# Mutational analysis of a minibinder designed against a Variovorax ferredoxin

The target was a 2Fe-2S ferredoxin from an unclassified Variovorax.

Target sequence: MPIVHVTLPSGKPTELEVEAGSTFMRAAVDAATDGIIGECGGAAMCGTCHVLVHADWLSRLPGMSQNEDELLDCTAAARQPNSRLGCQLRITADLDGLQLTLPDRQR

Starting minibinder sequence: GYGMREIAERIVEKILERRPEWTRDDAKEFIAEHAGIILMLVRRRGRASIRTERDLDEAADEVVTELERFMEEFARELEERYRRR

Computed backbone of the complex, before any changes:
Amino acid sequence: MPIVHVTLPSGKPTELEVEAGSTFMRAAVDAATDGIIGECGGAAMCGTCHVLVHADWLSRLPGMSQNEDELLDCTAAARQPNSRLGCQLRITADLDGLQLTLPDRQR
Amino acid sequence: GYGMREIAERIVEKILERRPEWTRDDAKEFIAEHAGIILMLVRRRGRASIRTERDLDEAADEVVTELERFMEEFARELEERYRRR
């Protein structure tokens, strides 16, 4: 089962087990991870699941859709070059060890 | 033309004109919660039609007008948060 390493808004490191094929946001919500608020009304497309991907992992992620690209301009915390939406990060076995930081605001 | 970042920033300004009691963070929170609807509305108008400062202002104002009911609901949520503190 892939493990994602998450730095919480406090700076505290934590680990999240994610069933392969599931999204990061689904697992984070199920585990009640602080700082992830994925309330897009079932469509899972909103600006409330903003995550920052550590540089070592950026090239390994699937490409960003136009929807994700435009939604990242509507996040509460300012978009950065390493921003992604957690609802778009489907965790496959090759992403075991993925490193993410949660921004200080989702709302 | 204008990118989604500039459009979203103008939408913040239009929200605050209608809700001067909201903070900028309140407006950004509202936008983040409704980003999908906002994107749909901007696309319906057509990004290519947003070329001038006037276009940007009109587009943002139209979006906020369409979201007025959601803003009313969000204002009530904000008041509830303050009362629970």

All structures and binding effects were predicted from modelled interfaces rather than measured.

## 1. Mutant R43H

The binder mutation R43H was predicted to weaken engagement of the target relative to the reference, meaning the best design so far, here the starting sequence. R43, in the binder's second helix, had formed a hydrogen bond to target N67 and a salt bridge with target E70. Histidine is shorter and mostly uncharged, so it probably could not serve both partners. The mutant could not be placed reliably on the target and was set aside.

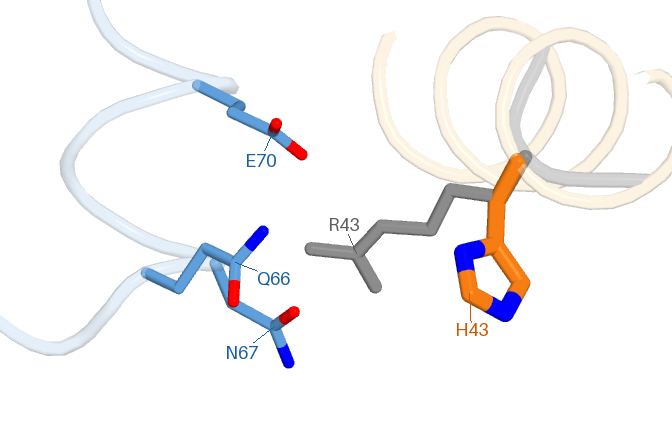
R43H laid onto the reference pose near target Q66, N67 and E70, with the old side chain in gray, the new one in orange and target residues in blue. In every panel, a dashed line is a polar contact in that particular model; some don't hold up in repeat predictions, and the text doesn't count them.

## 2. Mutant R47M

The R47M mutant was expected to bind far less avidly than the reference. From a binder loop, R47 had made a second salt bridge to target E70. Methionine retains much of arginine's length but none of its charge, which suggested that reach alone was insufficient. No dependable binding geometry emerged.

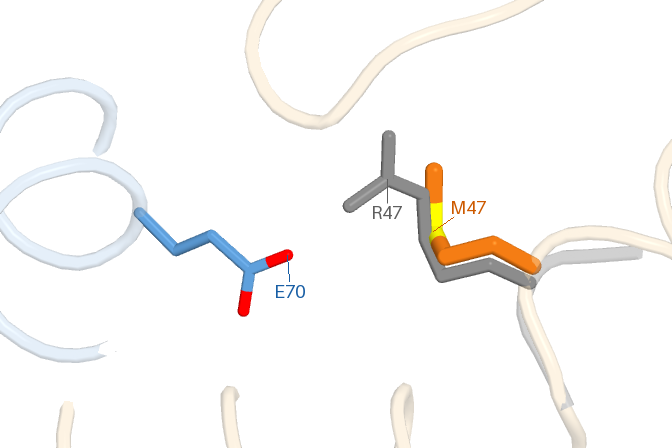
R47M laid onto the reference pose beside target E70.

## 3. Mutant R47F

Predicted affinity was severely compromised by R47F. An aromatic ring, like methionine, offers no charge or hydrogen-bond donor to replace the salt bridge with target E70. The mutant's position on the target was again uncertain, and arginine was kept.

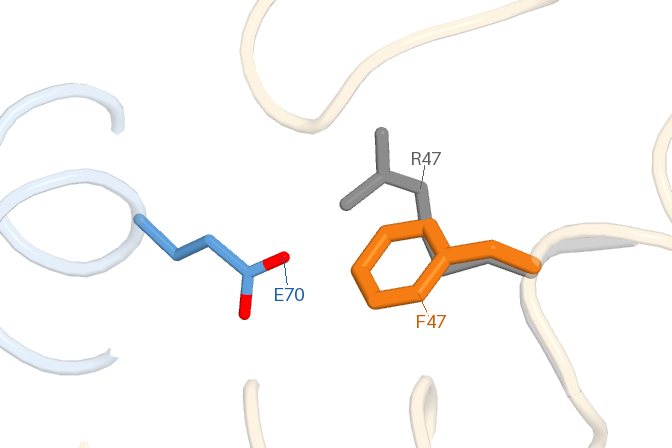
R47F superimposed on the reference pose, with target E70.

## 4. Mutant L39M

The computed outcome of L39M was a loss of engagement. L39, in the binder's second helix, had rested against target E70 and L71. Methionine is also hydrophobic, but its flexible, unbranched chain may have fitted this helical surface less well. That explanation remained tentative, since the mutant's placement was unreliable.

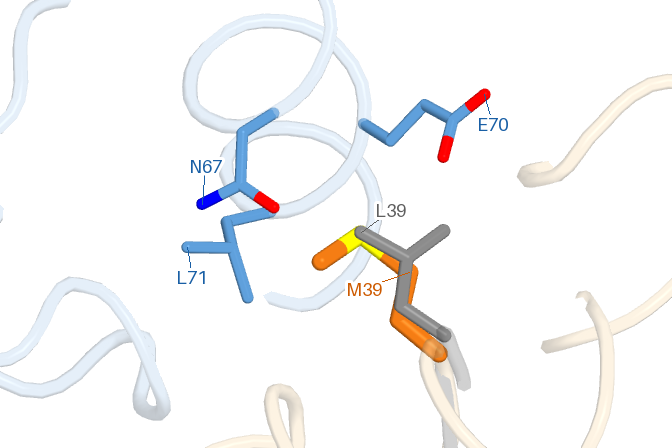
L39M with target N67, E70 and L71.

## 5. Mutant A35M

The A35M mutant was predicted to bind much less avidly than the reference. The methyl group of A35, also in the second helix, had nestled against target C46 and C74. Such a close approach probably left no room for methionine, and no convincing arrangement of the complex was found.

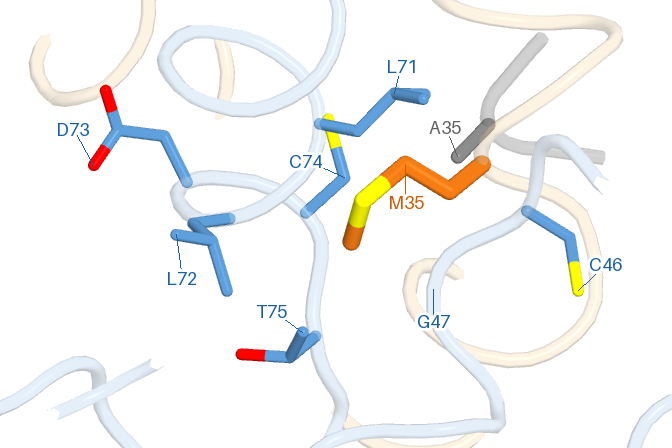
A35M laid onto the reference pose among target C46, G47 and L71 to T75.

## 6. Mutant E33I

Predicted affinity improved with E33I, and this mutant became the reference. E33, in the binder's second helix, had formed a salt bridge with target R107. Isoleucine instead lay against both R107 and target E39, while E77 in the binder's third helix took up a salt bridge with R107. Binder A32 lost its packing against target G47.

The mutation may have helped by removing a negative charge near E39 and covering the nonpolar stems of two long target side chains. The original salt bridge appeared dispensable when another binder acid could take its place.

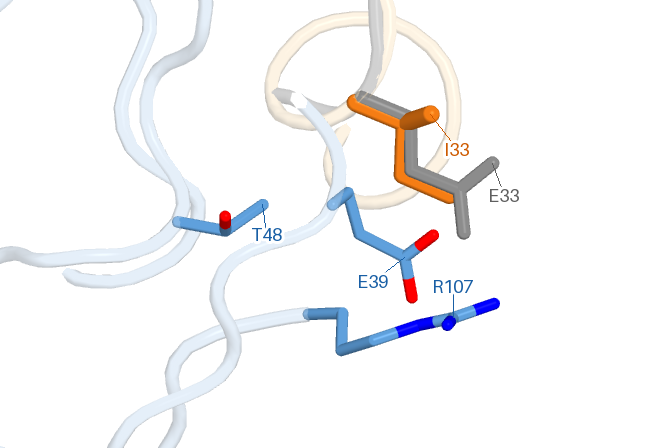
E33I with target E39, T48 and R107.

## 7. Mutant R47I

The modelled outcome of R47I, made on the new reference, was a large loss of engagement. The salt bridge to target E70 was removed, and the complex could not be modelled with confidence. Isoleucine had suited binder position 33, but here it presumably left a target carboxylate short of a polar partner.

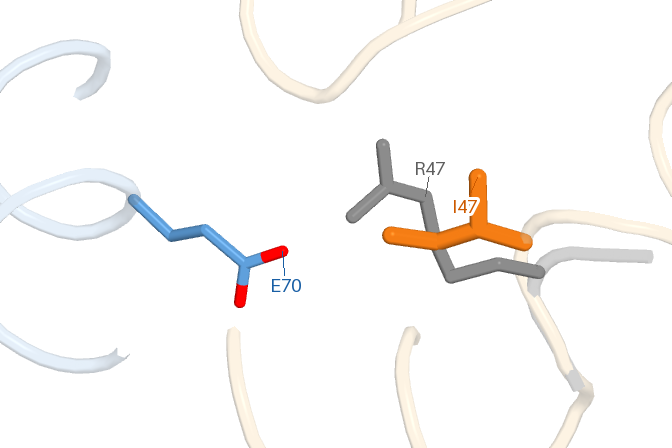
R47I overlaid on the reference pose next to target E70.

## 8. Mutant D25T/G36A

The double mutant D25T/G36A was expected to bind less avidly than the reference. Both positions lay in the binder's second helix. D25 had held target R105 through a salt bridge, a hydrogen bond involving the backbone and side-chain packing, of which threonine kept only the packing. G36 had made a backbone-to-backbone hydrogen bond with target M45, whereas alanine merely grazed M45 and L71. Either loss of polar contact could have contributed, and the pair did not separate them.

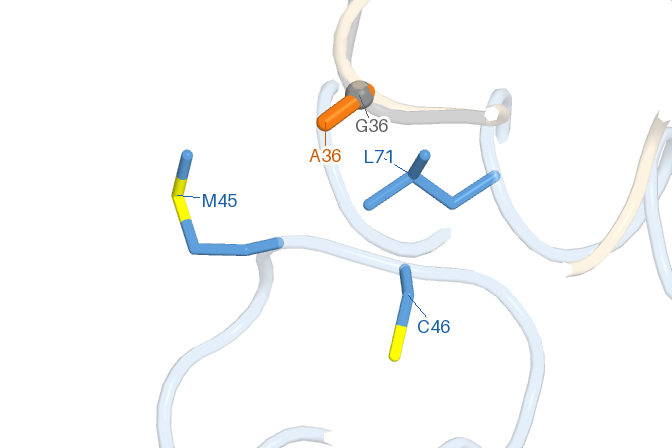
G36A with target M45, C46 and L71.

## 9. Mutant A35L/L39I

Predicted affinity fell sharply with A35L and L39I together. Binder A35 had contacted target C46 and C74, and L39 had contacted E70 and L71, but the mutant had no trustworthy placement. Crowding by leucine at position 35 would agree with the A35M result, although moving the side-chain branch closer to the backbone at position 39 may also have mattered.

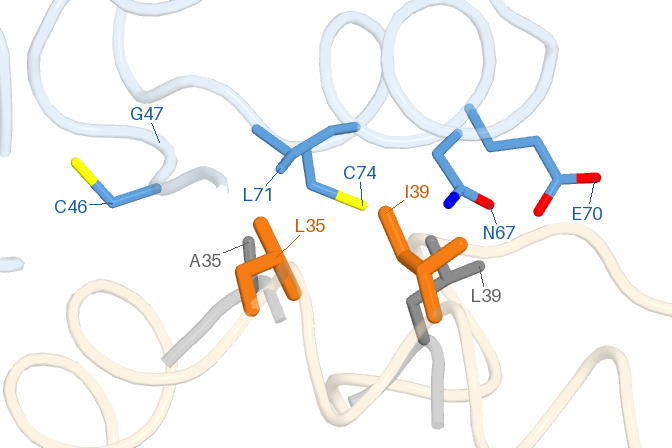
A35L and L39I with target C46, G47, N67, E70, L71 and C74.

## 10. Mutant I31Y

The computed outcome of I31Y was a substantial loss of engagement. I31, one helical turn from A35 in the binder, had leaned on target C74. A broad ring with a polar tip was probably hard to accommodate where a compact aliphatic group had fitted. The modelling left the mutant's orientation unresolved.

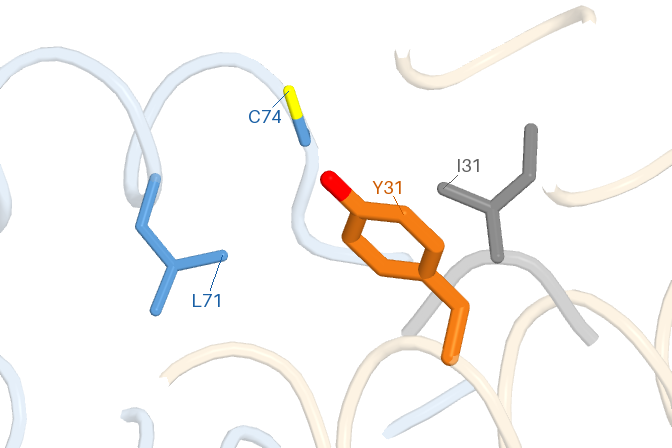
I31Y beside target L71 and C74.

## 11. Mutant A35D

The A35D mutant was predicted to bind far less avidly than the reference, and its docking was uncertain. Aspartate is smaller than methionine or leucine but still larger than alanine, and it would bring a charge into the close contact with target C46 and C74. Lack of space was the simplest explanation common to all these replacements.

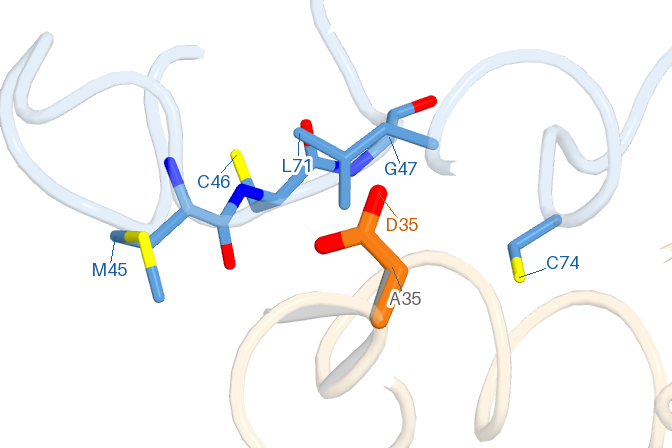
A35D laid onto the reference pose among target M45, C46, G47, L71 and C74.

## 12. Mutant G36W

Predicted affinity was essentially unaltered by G36W. The backbone hydrogen bond from binder G36 to target M45 gave way to tryptophan contacts with target A43, A44, M45 and N67, and binder A32 regained its packing against target G47. The added surface may have offset the lost bond. Position 36 thus appeared to have room for bulk, unlike its neighbour at 35, but without a gain the reference kept glycine.

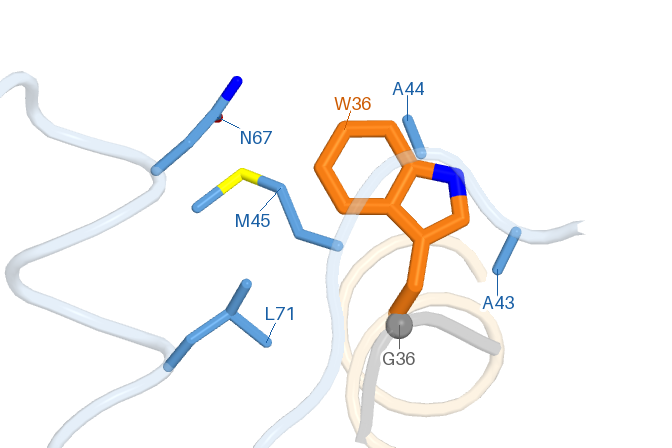
G36W with target A43, A44, M45, N67 and L71.

## 13. Mutant M4V/I31W

The modelled outcome of combining M4V and I31W was a large loss of engagement. M4, in the binder's first helix, had stretched across target E70, D73 and C74, and I31 had also touched C74. Valine would shorten the first contact and tryptophan could crowd the second, as suspected for tyrosine. Neither mutation was isolated, and no reliable complex was obtained.

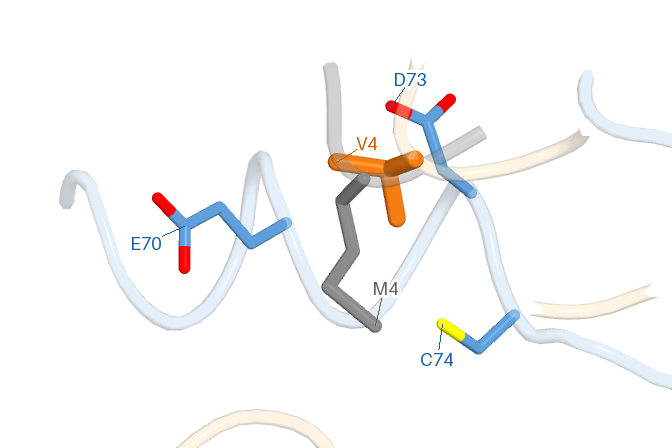
M4V with target E70, D73 and C74.

## 14. Mutant A8M

The A8M mutant was expected to bind less avidly than the reference. A8, in the binder's first helix, had only brushed target D73 and C74. Methionine made fuller contact with C74, as did binder L39, but binder M4 lost C74 and binder R5 lost D73. The larger side chain seemed to displace existing contacts, perhaps by nudging the first helix away from the target.

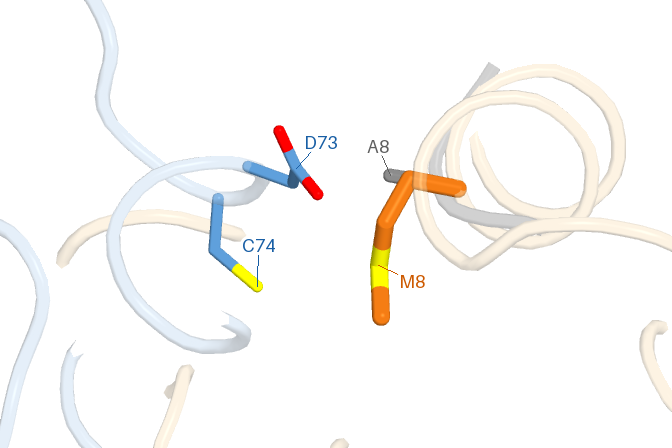
A8M beside target D73 and C74.

## 15. Mutant G3S

Predicted affinity improved with G3S, which was carried forward into the reference alongside E33I. Neither glycine nor serine, in the loop before the binder's first helix, touched the target consistently, and the only contact change was that binder M4 left target C74. The contacts therefore did not explain the gain. Serine is less flexible than glycine and often caps helices, so it may have steadied the start of this one.

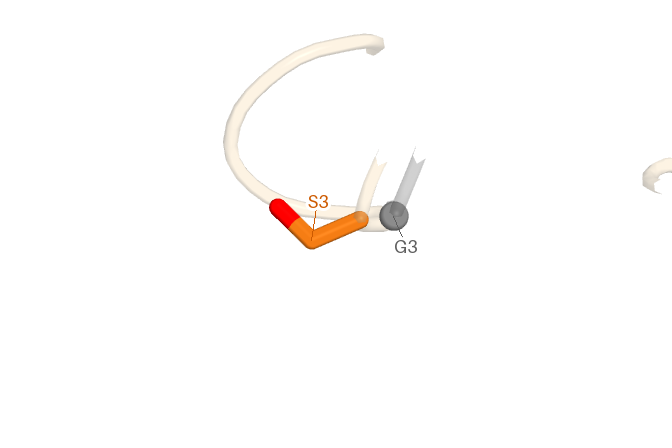
G3S, with no target residue close enough to be drawn.

## 16. Mutant R5K

The computed outcome of R5K was a large loss of engagement. Lysine preserved the positive charge in the binder's first helix and, like arginine, lay against target D73. Binder M4 recovered its contact with target C74, while binder I33 lost its contact with target E39. These modest changes did not readily account for so large an effect, but charge alone was evidently insufficient at position 5.

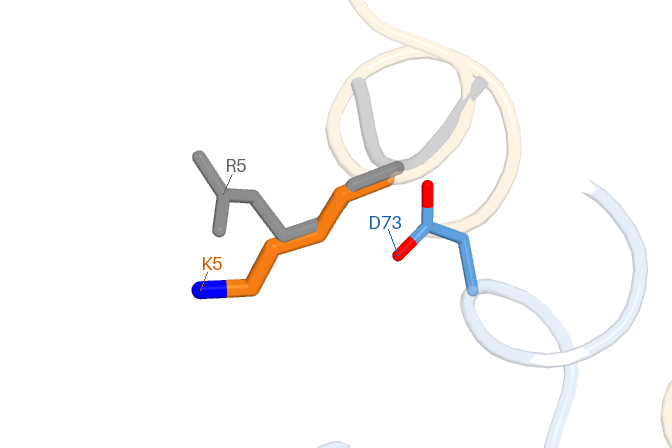
R5K next to target D73.

## 17. Mutant R47Y

The R47Y mutant was predicted to bind less avidly than the reference. Tyrosine replaced the salt bridge to target E70 with a hydrogen bond and side-chain packing. Its hydroxyl may explain why the penalty was milder than for methionine, phenylalanine or isoleucine, although those were tested on earlier references. Taken together, the series suggested that E70 preferred a positive charge and accepted a neutral donor only as a partial substitute.

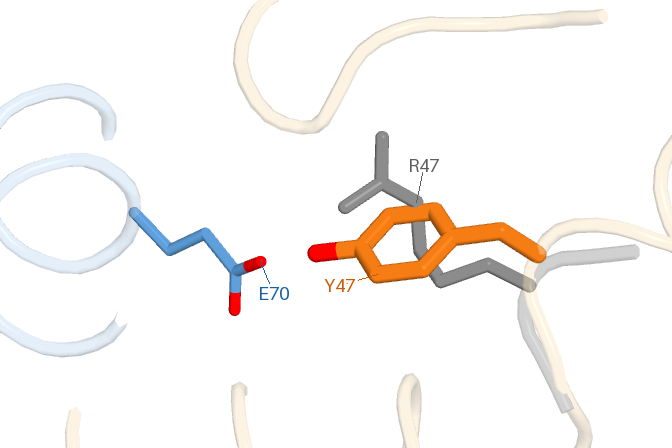
R47Y beside target E70.

## 18. Mutant V63I/F74L

Predicted affinity improved with V63I and F74L together, and both entered the reference. The two positions lay in the binder's third helix. Position 63 had no persistent target contact before or after, and position 74 only skimmed target R107 as either phenylalanine or leucine. The interface thus offered no explanation. Better packing within the binder was possible, but the gain could not be assigned to either mutation.

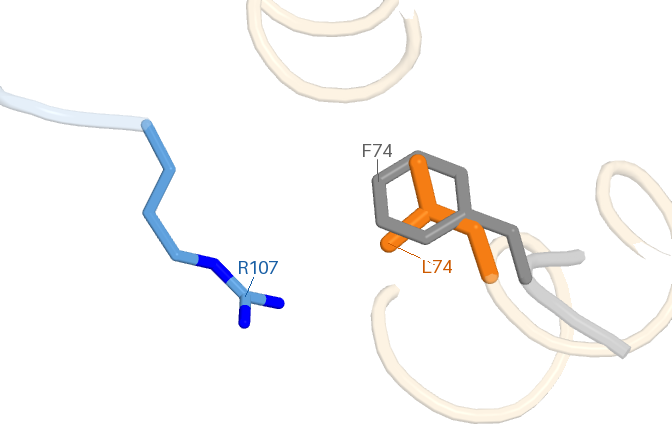
F74L near target R107.

## The resulting design and the preferences of the target

The best design overall carried G3S, E33I, V63I and F74L. It was predicted to bind far better than the starting design, and its interface was modelled with confidence.

Final minibinder sequence: GYSMREIAERIVEKILERRPEWTRDDAKEFIAIHAGIILMLVRRRGRASIRTERDLDEAADEIVTELERFMEELARELEERYRRR

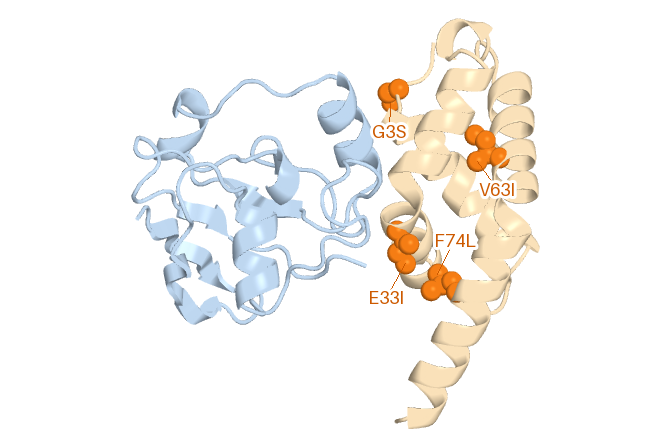
The final complex, with the target in pale blue, the binder in pale orange and side chains that differ from the start as orange spheres.

The predictions favored a closely fitted second helix at the centre of the interface. Against target C46, L71 and C74, this meant alanine at binder position 35 and medium aliphatic side chains at 31 and 39, with isoleucine and leucine respectively preferred. Binder A32 and G36 added backbone hydrogen bonds to target G47, C74 and M45, although position 36 also tolerated tryptophan.

Around this centre, the predictions favored arginines at binder positions 43 and 47 for target E70, and arginine over lysine at position 5 against D73, with M4 lying alongside. At the basic end of the site, the best design paired binder D25 with target R105 and binder E29 and E77 with target R107, while position 33 did better with isoleucine than glutamate between target E39 and R107. Small changes with little or no target contact also brought predicted gains.

The changes to avoid, on these predictions, were removing positive charge opposite target E70, enlarging binder positions 8 or 35, and placing an aromatic ring at 31. Even the conservative mutations L39M and R5K were disfavored.